The target was a co-chaperone DjlA N-terminal domain-containing protein from Cyclobacteriaceae, possibly a single domain of it: MADKTAYNNLKGLLEGISADGRISSNEFQALKSWCQTHQQLAEEKKVFGLFHKKILKIVSDGKVTSEEIGEMKQILNKYEYYFNLSVDLKADLHFLQGICYGIMADGDINKYELHMLKQWLSDNAPIRTTKPFDEIYGIIESVLEDGKIDDEEYKKLQTYFKEFIKLE

The starting design was a helical minibinder of 83 residues: QTVRDKFVELQEELYDASQELDERAMRRVRRRARRYFRRRVREAKRAGDEELVRATKMLYSTFLDNYRDLMAEARERLRRRRQ

This is the structural model for those sequences.
Amino acid sequence: MADKTAYNNLKGLLEGISADGRISSNEFQALKSWCQTHQQLAEEKKVFGLFHKKILKIVSDGKVTSEEIGEMKQILNKYEYYFNLSVDLKADLHFLQGICYGIMADGDINKYELHMLKQWLSDNAPIRTTKPFDEIYGIIESVLEDGKIDDEEYKKLQTYFKEFIKLE
Amino acid sequence: QTVRDKFVELQEELYDASQELDERAMRRVRRRARRYFRRRVREAKRAGDEELVRATKMLYSTFLDNYRDLMAEARERLRRRRQ
């Protein structure tokens, strides 16, 4: 369902952009883009519209601090049971998609974002052992173990993250 | 009919009433929501379904948050008509 997808994308986006506790200009633009992308859905689905309006109000005041990130997370929590009353694999993949949106928004892949993604894959073992996630997990493990990412590893991760952004 | 489906039904009725600035209709929807959600919480507790208890309470809390926002907006629009 389109509204469940949009909700889970935002949930993952907030996890991706707030992993290090700071929000960049590009990450703020990702939040604004989410609001704009789902404007029509907000007009078509009344409950999603109420949710979207609360998020838009926070994003539209021209600044998003750690306090506003927390406020958005509280709103997501209030709507969790509406959007995700029953968990399925498709909802988990849309959460992953949102994480990738957040990671790619600042134009760089950093160690904290890789650690967060590794932790998520560990918590979701059936997905982790399925292609291409098994390969992604292995690359992340190697990078975190030796503390460096070479150019080839970096390009591979970027390619996978771009594919997850297109997931649907 | 699930608690989620009823939440959507009640939420949409509330929204429609708010757009017509009909405070009495909004209060009637809130009273119906209160009766419904309280009943469903009792039923879930009797069934020992703690997850459904939490879900039902959260949906009702979300309904009330939206009620407060929509009522405040409707009252502000009515005040502007008198000025």

The site was mostly helical. The binder's first helix lay against target Lys46, Val47, Leu50, Tyr82 and the loop residue Leu85. Its third helix also met Leu50 and Tyr82, along with Lys53, Lys54, Lys78, Tyr79 and Tyr81. No experiments were involved, so all structures and binding effects are computed predictions. Each mutant was compared with the parent sequence, meaning the best design up to that point.

F7R was predicted to destabilize the complex greatly. Phe7, in the binder's first helix, had rested against target Val47 and Tyr82, and the mutant could not be placed reliably on the target. A charged guanidinium group was probably a poor substitute for an aromatic ring on this nonpolar patch.

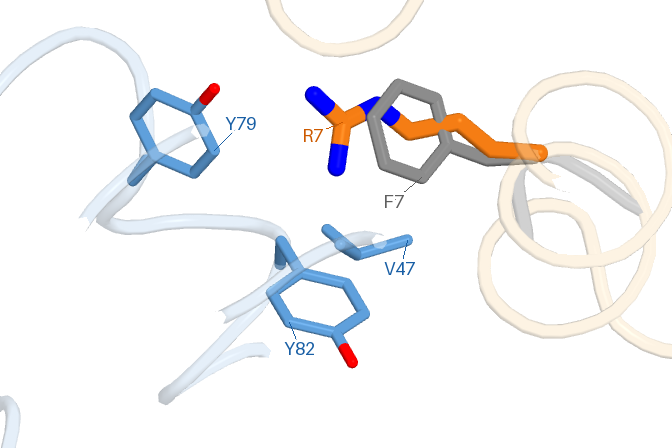
F7R, overlaid on the parent's pose, near target Val47, Tyr79 and Tyr82; in the close-ups the old side chain is gray, the new one orange and target residues blue. In every panel, a dashed line is a polar contact in that particular model; the text counts only contacts that most of the models share.

With E12D, predicted binding was weaker. Binder Glu12, further along the first helix, had lain against target Lys46, but the mutant's position was uncertain. Aspartate keeps the charge, so its shorter reach or lower helix propensity may have been responsible.

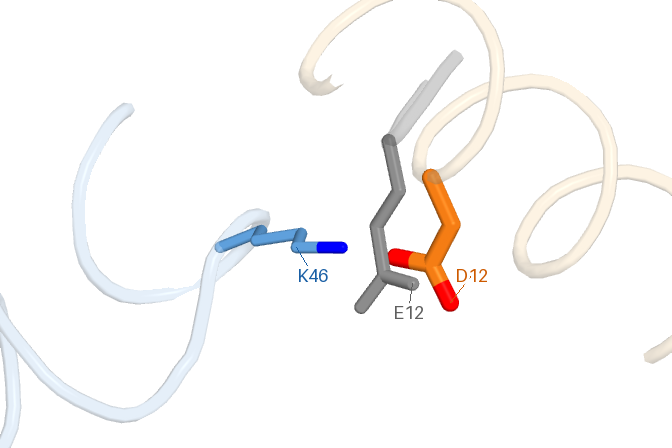
E12D beside target Lys46.

L70F also reduced predicted binding. Leu70, in the binder's third helix, had made nonpolar contact with target Leu50, and no dependable arrangement emerged with phenylalanine. Both side chains are hydrophobic, which suggested that shape mattered here.

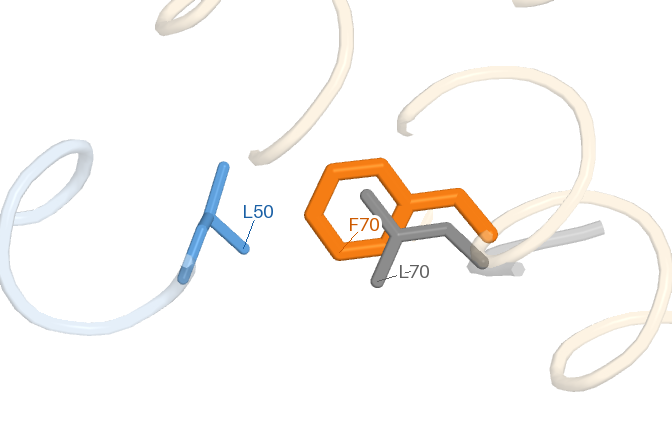
L70F beside target Leu50.

The double mutant N66A, L70M had much weaker predicted binding and no well-defined placement. Binder Asn66 had touched target Leu50 and hydrogen-bonded to target Lys54 and Tyr79, bonds that an alanine side chain cannot make. Methionine also altered the neighboring contact with Leu50, so the loss could not be assigned to either mutation.

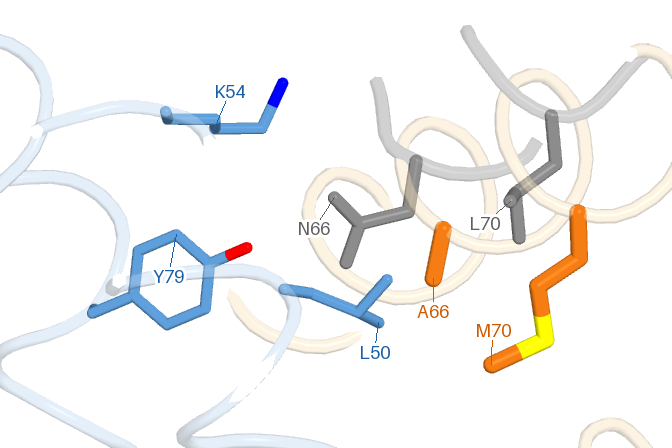
N66A and L70M with target Leu50, Lys54 and Tyr79.

T62Y was predicted to destabilize the complex severely. Thr62, in the binder's third helix, had hydrogen-bonded to the backbone of target Lys78 while lying against Tyr79. The mutant did not dock convincingly, perhaps because a long side chain could not fit where threonine approached the target's main chain so closely.

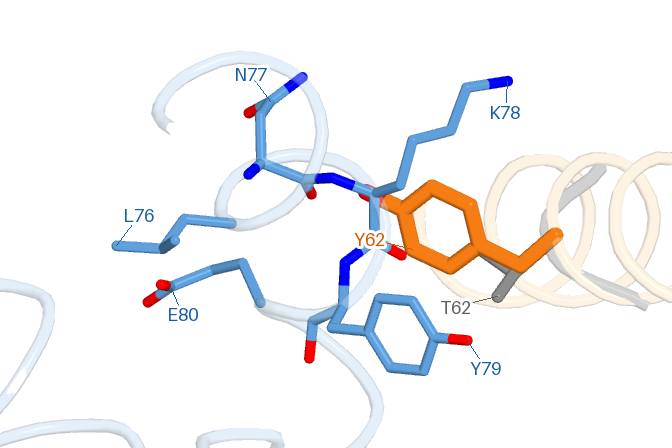
T62Y, overlaid on the parent's pose, with target residues Leu76 through Glu80.

Predicted binding fell sharply with L70V, and the modelled complex was unreliable. Valine is shorter than leucine and less suited to a helix, and it may have failed to reach target Leu50. Taken with L70F, this suggested that hydrophobicity alone was insufficient at binder position 70.

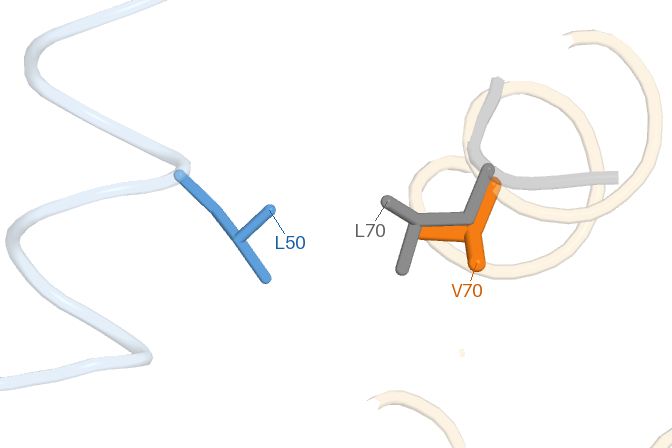
L70V beside target Leu50.

Combining D65S with L70A greatly reduced predicted binding and left the binder's orientation in doubt. Serine removed the charge with which binder Asp65 had formed a salt bridge to target Lys78, and alanine removed most of the side chain that met target Leu50. Either loss could have contributed.

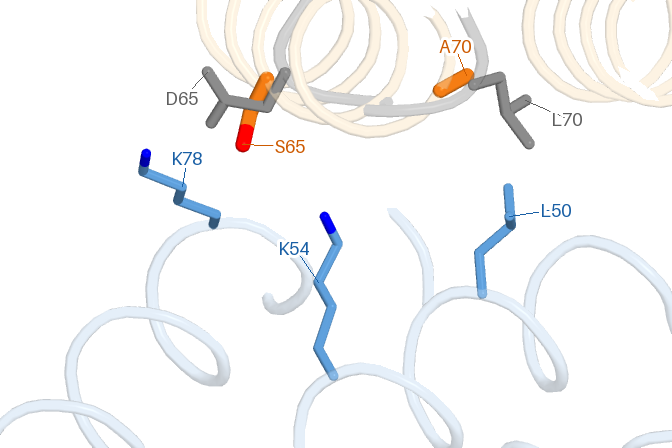
D65S and L70A with target Leu50, Lys54 and Lys78.

For V8F with R54L, predicted binding was far weaker. Binder Val8 had sat against target Tyr82, whereas binder Arg54, in the third helix, had only grazed Tyr81. Phenylalanine may have crowded Tyr82, but no credible complex was obtained, and the effect of the leucine could not be separated.

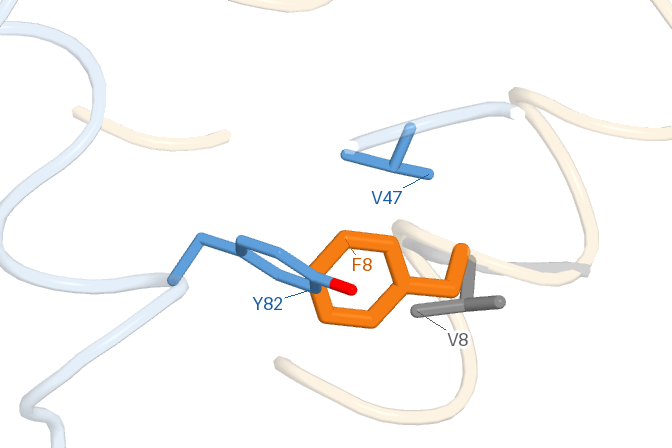
V8F, overlaid on the parent's pose, near target Val47 and Tyr82.

F7E together with E12K was predicted to be strongly destabilizing, and the mutant found no clear position on the target. Like arginine before it, glutamate put a charge in place of the binder ring that met target Val47 and Tyr82. Lysine at binder position 12 may also have been repelled by target Lys46.

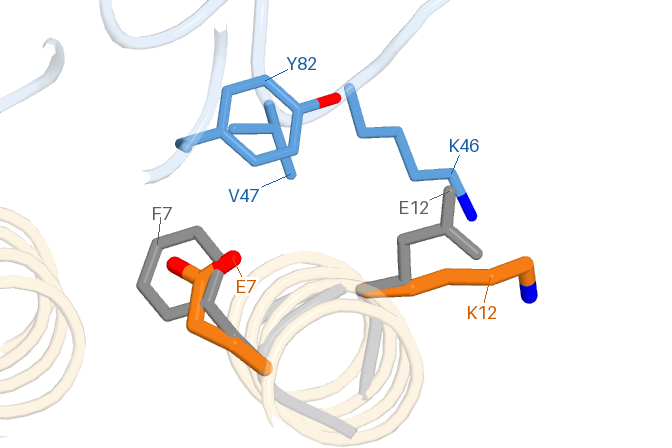
F7E and E12K, overlaid on the parent's pose, with target Lys46, Val47 and Tyr82.

E51Y was predicted to stabilize the complex. Glu51, in the binder's third helix, had made only glancing contact with target Tyr81. Tyrosine lay against both Tyr81 and Leu85 and hydrogen-bonded to the Leu85 backbone. Its ring and polar hydroxyl apparently suited an edge of the site that offered both nonpolar side chains and exposed main chain. This mutant became the parent sequence.

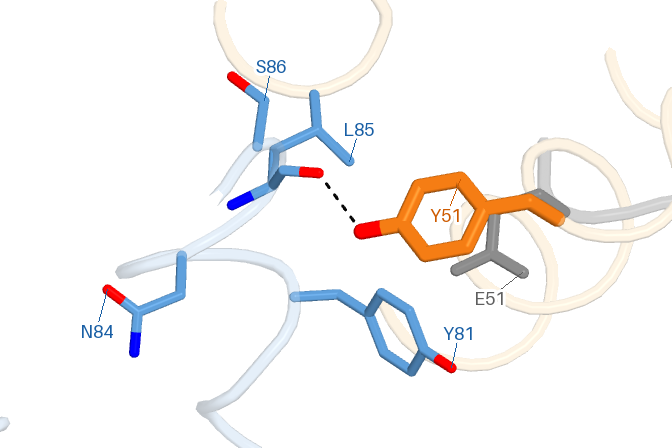
E51Y with target Tyr81, Asn84, Leu85 and Ser86.

With L59D, predicted binding was greatly reduced. Leu59, in the binder's third helix, had been in contact with the rings of target Tyr81 and Tyr82, and the mutant could not be positioned with any certainty. Aspartate presumably removed nonpolar surface and introduced a charge that was costly to shield from water.

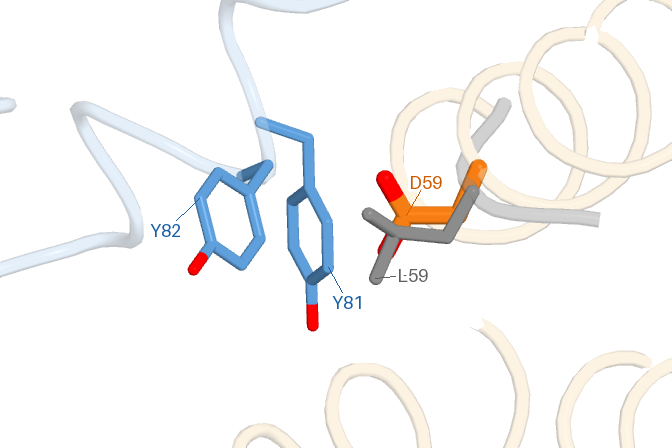
L59D beside target Tyr81 and Tyr82.

R4M made predicted binding much weaker. Methionine, near the start of the binder's first helix, preserved the contacts of Arg4 with target Tyr82 and Leu85 but lost its hydrogen bond to the Tyr82 backbone. Binder Leu59 also lost contact with target Tyr81. The arginine's hydrogen bond may therefore have helped seat the binder against both tyrosines.

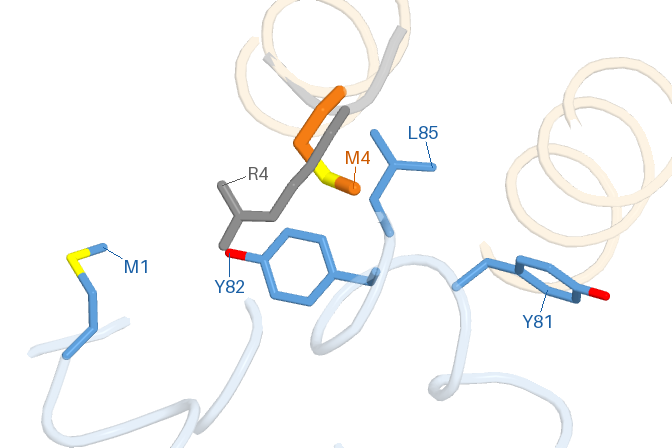
R4M with target Met1, Tyr81, Tyr82 and Leu85.

A55W was predicted to destabilize the complex to a large degree. The methyl group of Ala55, in the binder's third helix, had sat directly against target Tyr81. The tryptophan mutant gave no trustworthy model, most likely because there was too little room for an indole ring.

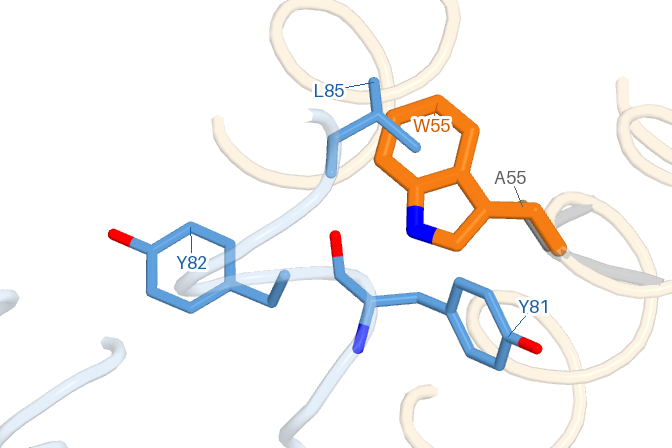
A55W, overlaid on the parent's pose, near target Tyr81, Tyr82 and Leu85.

The pair Y36D and R54K improved predicted binding. Position 36, in the binder's second helix, had no persistent target contact before or after. Binder Lys54 settled against target Tyr81, which arginine had only brushed, perhaps by laying its flexible hydrocarbon chain along the ring. Binder Tyr51 gained contacts with target Pro126 and Ile127, while binder Met58 lost its contact with Lys78. Neither mutation was tested alone, so the credit could not be divided, and both entered the parent sequence.

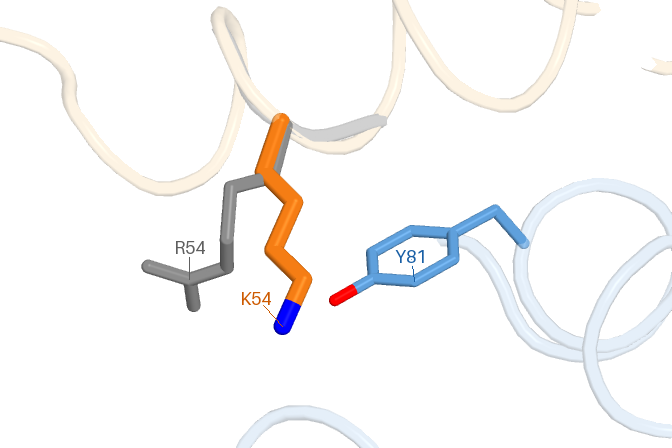
R54K beside target Tyr81, with the previous binder overlaid on the new pose.

Predicted binding was far weaker for M58F with D69E, both in the binder's third helix. Phe58 touched target Tyr81 as methionine had, and Glu69 retained the salt bridge of Asp69 to target Lys54. The contacts thus did not explain the loss.

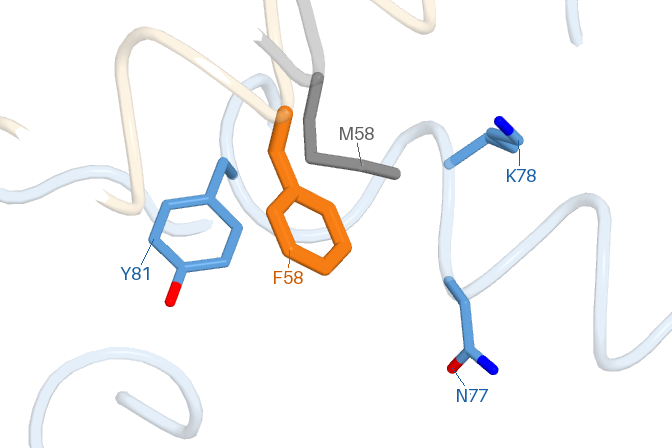
M58F with target Asn77, Lys78 and Tyr81.

V8L combined with T62E was predicted to destabilize the complex greatly, and the binding arrangement became uncertain. Leucine enlarged the binder side chain facing target Tyr82. Glutamate replaced the threonine that hydrogen-bonded to the target's Lys78 backbone with a longer, charged group. The result was consistent with tight space at both positions, although it isolated neither.

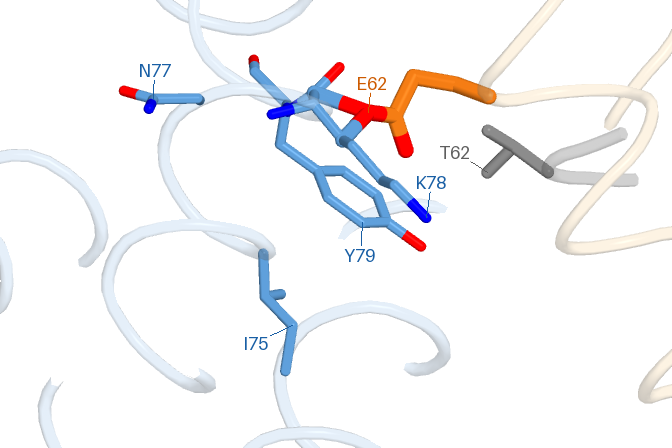
T62E with target Ile75, Asn77, Lys78 and Tyr79.

Q11V gave stronger predicted binding. Gln11, in the binder's first helix, had touched target Val47 and Leu50. Valine kept only the Val47 contact, while binder Thr62 gained contact with target Lys78. Removing a polar amide from a nonpolar patch may have been favorable, and the smaller side chain may have let the binder sit closer. Q11V was carried into the parent sequence.

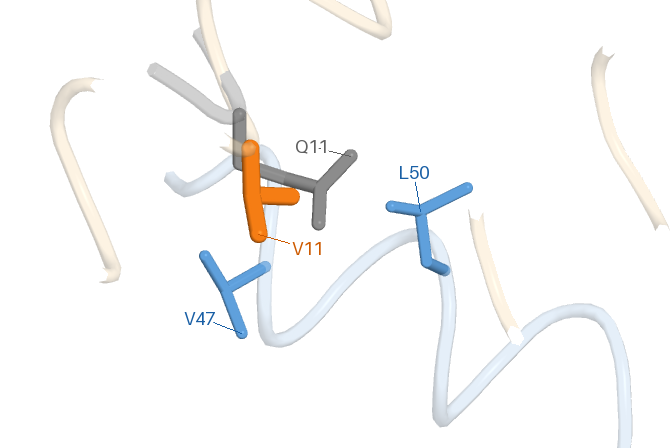
Q11V beside target Val47 and Leu50.

With K54V and A55S, predicted binding was sharply reduced. Both binder positions lost contact with target Tyr81: Val54 only skimmed Leu89 and Ile127, and Ser55 met Leu85 instead. A hydrogen bond from binder Arg4 to target Tyr82 also disappeared, as did the contact of Tyr51 with target Ile127 and the packing of Thr62 against target Lys78. The two mutations together appeared to have shifted the binder on the site.

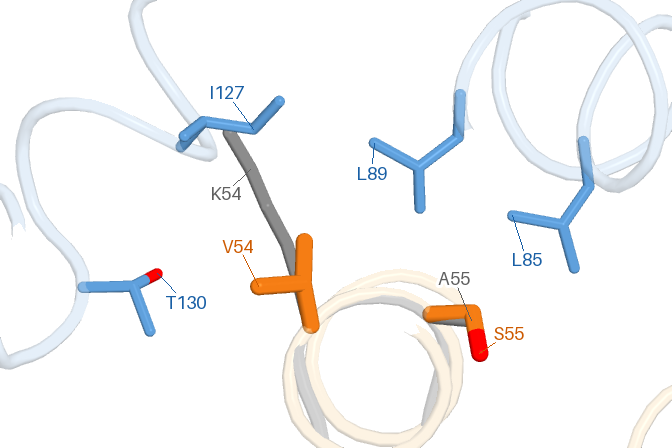
K54V and A55S with target Leu85, Leu89, Ile127 and Thr130, the previous binder overlaid on the new pose.

The best design carried Q11V, Y36D, E51Y and R54K. Its predicted binding was much stronger than that of the starting design, and its interface was modelled with confidence. Its sequence was: QTVRDKFVELVEELYDASQELDERAMRRVRRRARRDFRRRVREAKRAGDEYLVKATKMLYSTFLDNYRDLMAEARERLRRRRQ

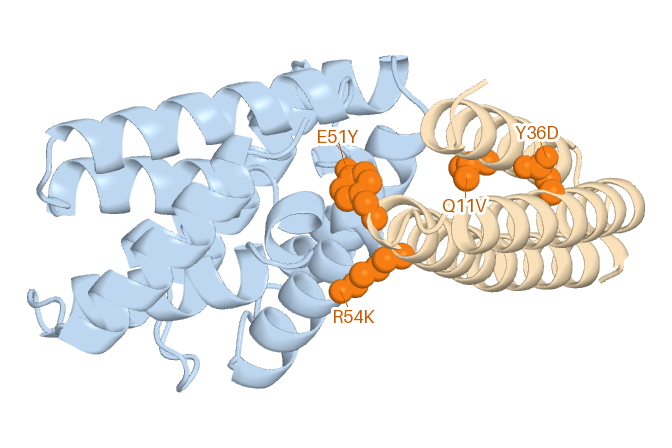
The final complex, with the target pale blue, the binder pale orange and side chains that differ from the start shown as orange spheres.

The predictions favored a closely fitted, largely nonpolar surface against target Val47, Leu50, Tyr81 and Tyr82. The binder supplied it with an aromatic ring at position 7, compact valines at 8 and 11, alanine at 55, leucines at 59 and 70, and the flexible chains of Lys54 and Met58. A tyrosine at 51 extended the interface, finally touching target Leu85, Leu89, Pro126 and Ile127 and hydrogen-bonding to the Ser86 backbone.

Polar groups were favored where the target offered partners. Binder Arg4 and Thr62 hydrogen-bonded to the backbones of target Tyr82 and Lys78, and binder Asn66 to target Lys54 and Tyr79. Binder Asp16, Asp65 and Glu73 formed salt bridges with target Lys46, Lys78 and Lys53, respectively, while Glu12 and Tyr15 lay against Lys46. The individual value of many of these residues was not tested.

The predictions argued against charge at binder positions 7 and 59, large aromatic rings at 55 and 62, and loss of the hydrogen-bonding side chain at 4. Even conservative replacements of Glu12 and Leu70 were disfavored, suggesting that this target called for side chains of the appropriate length and shape as well as the appropriate chemistry.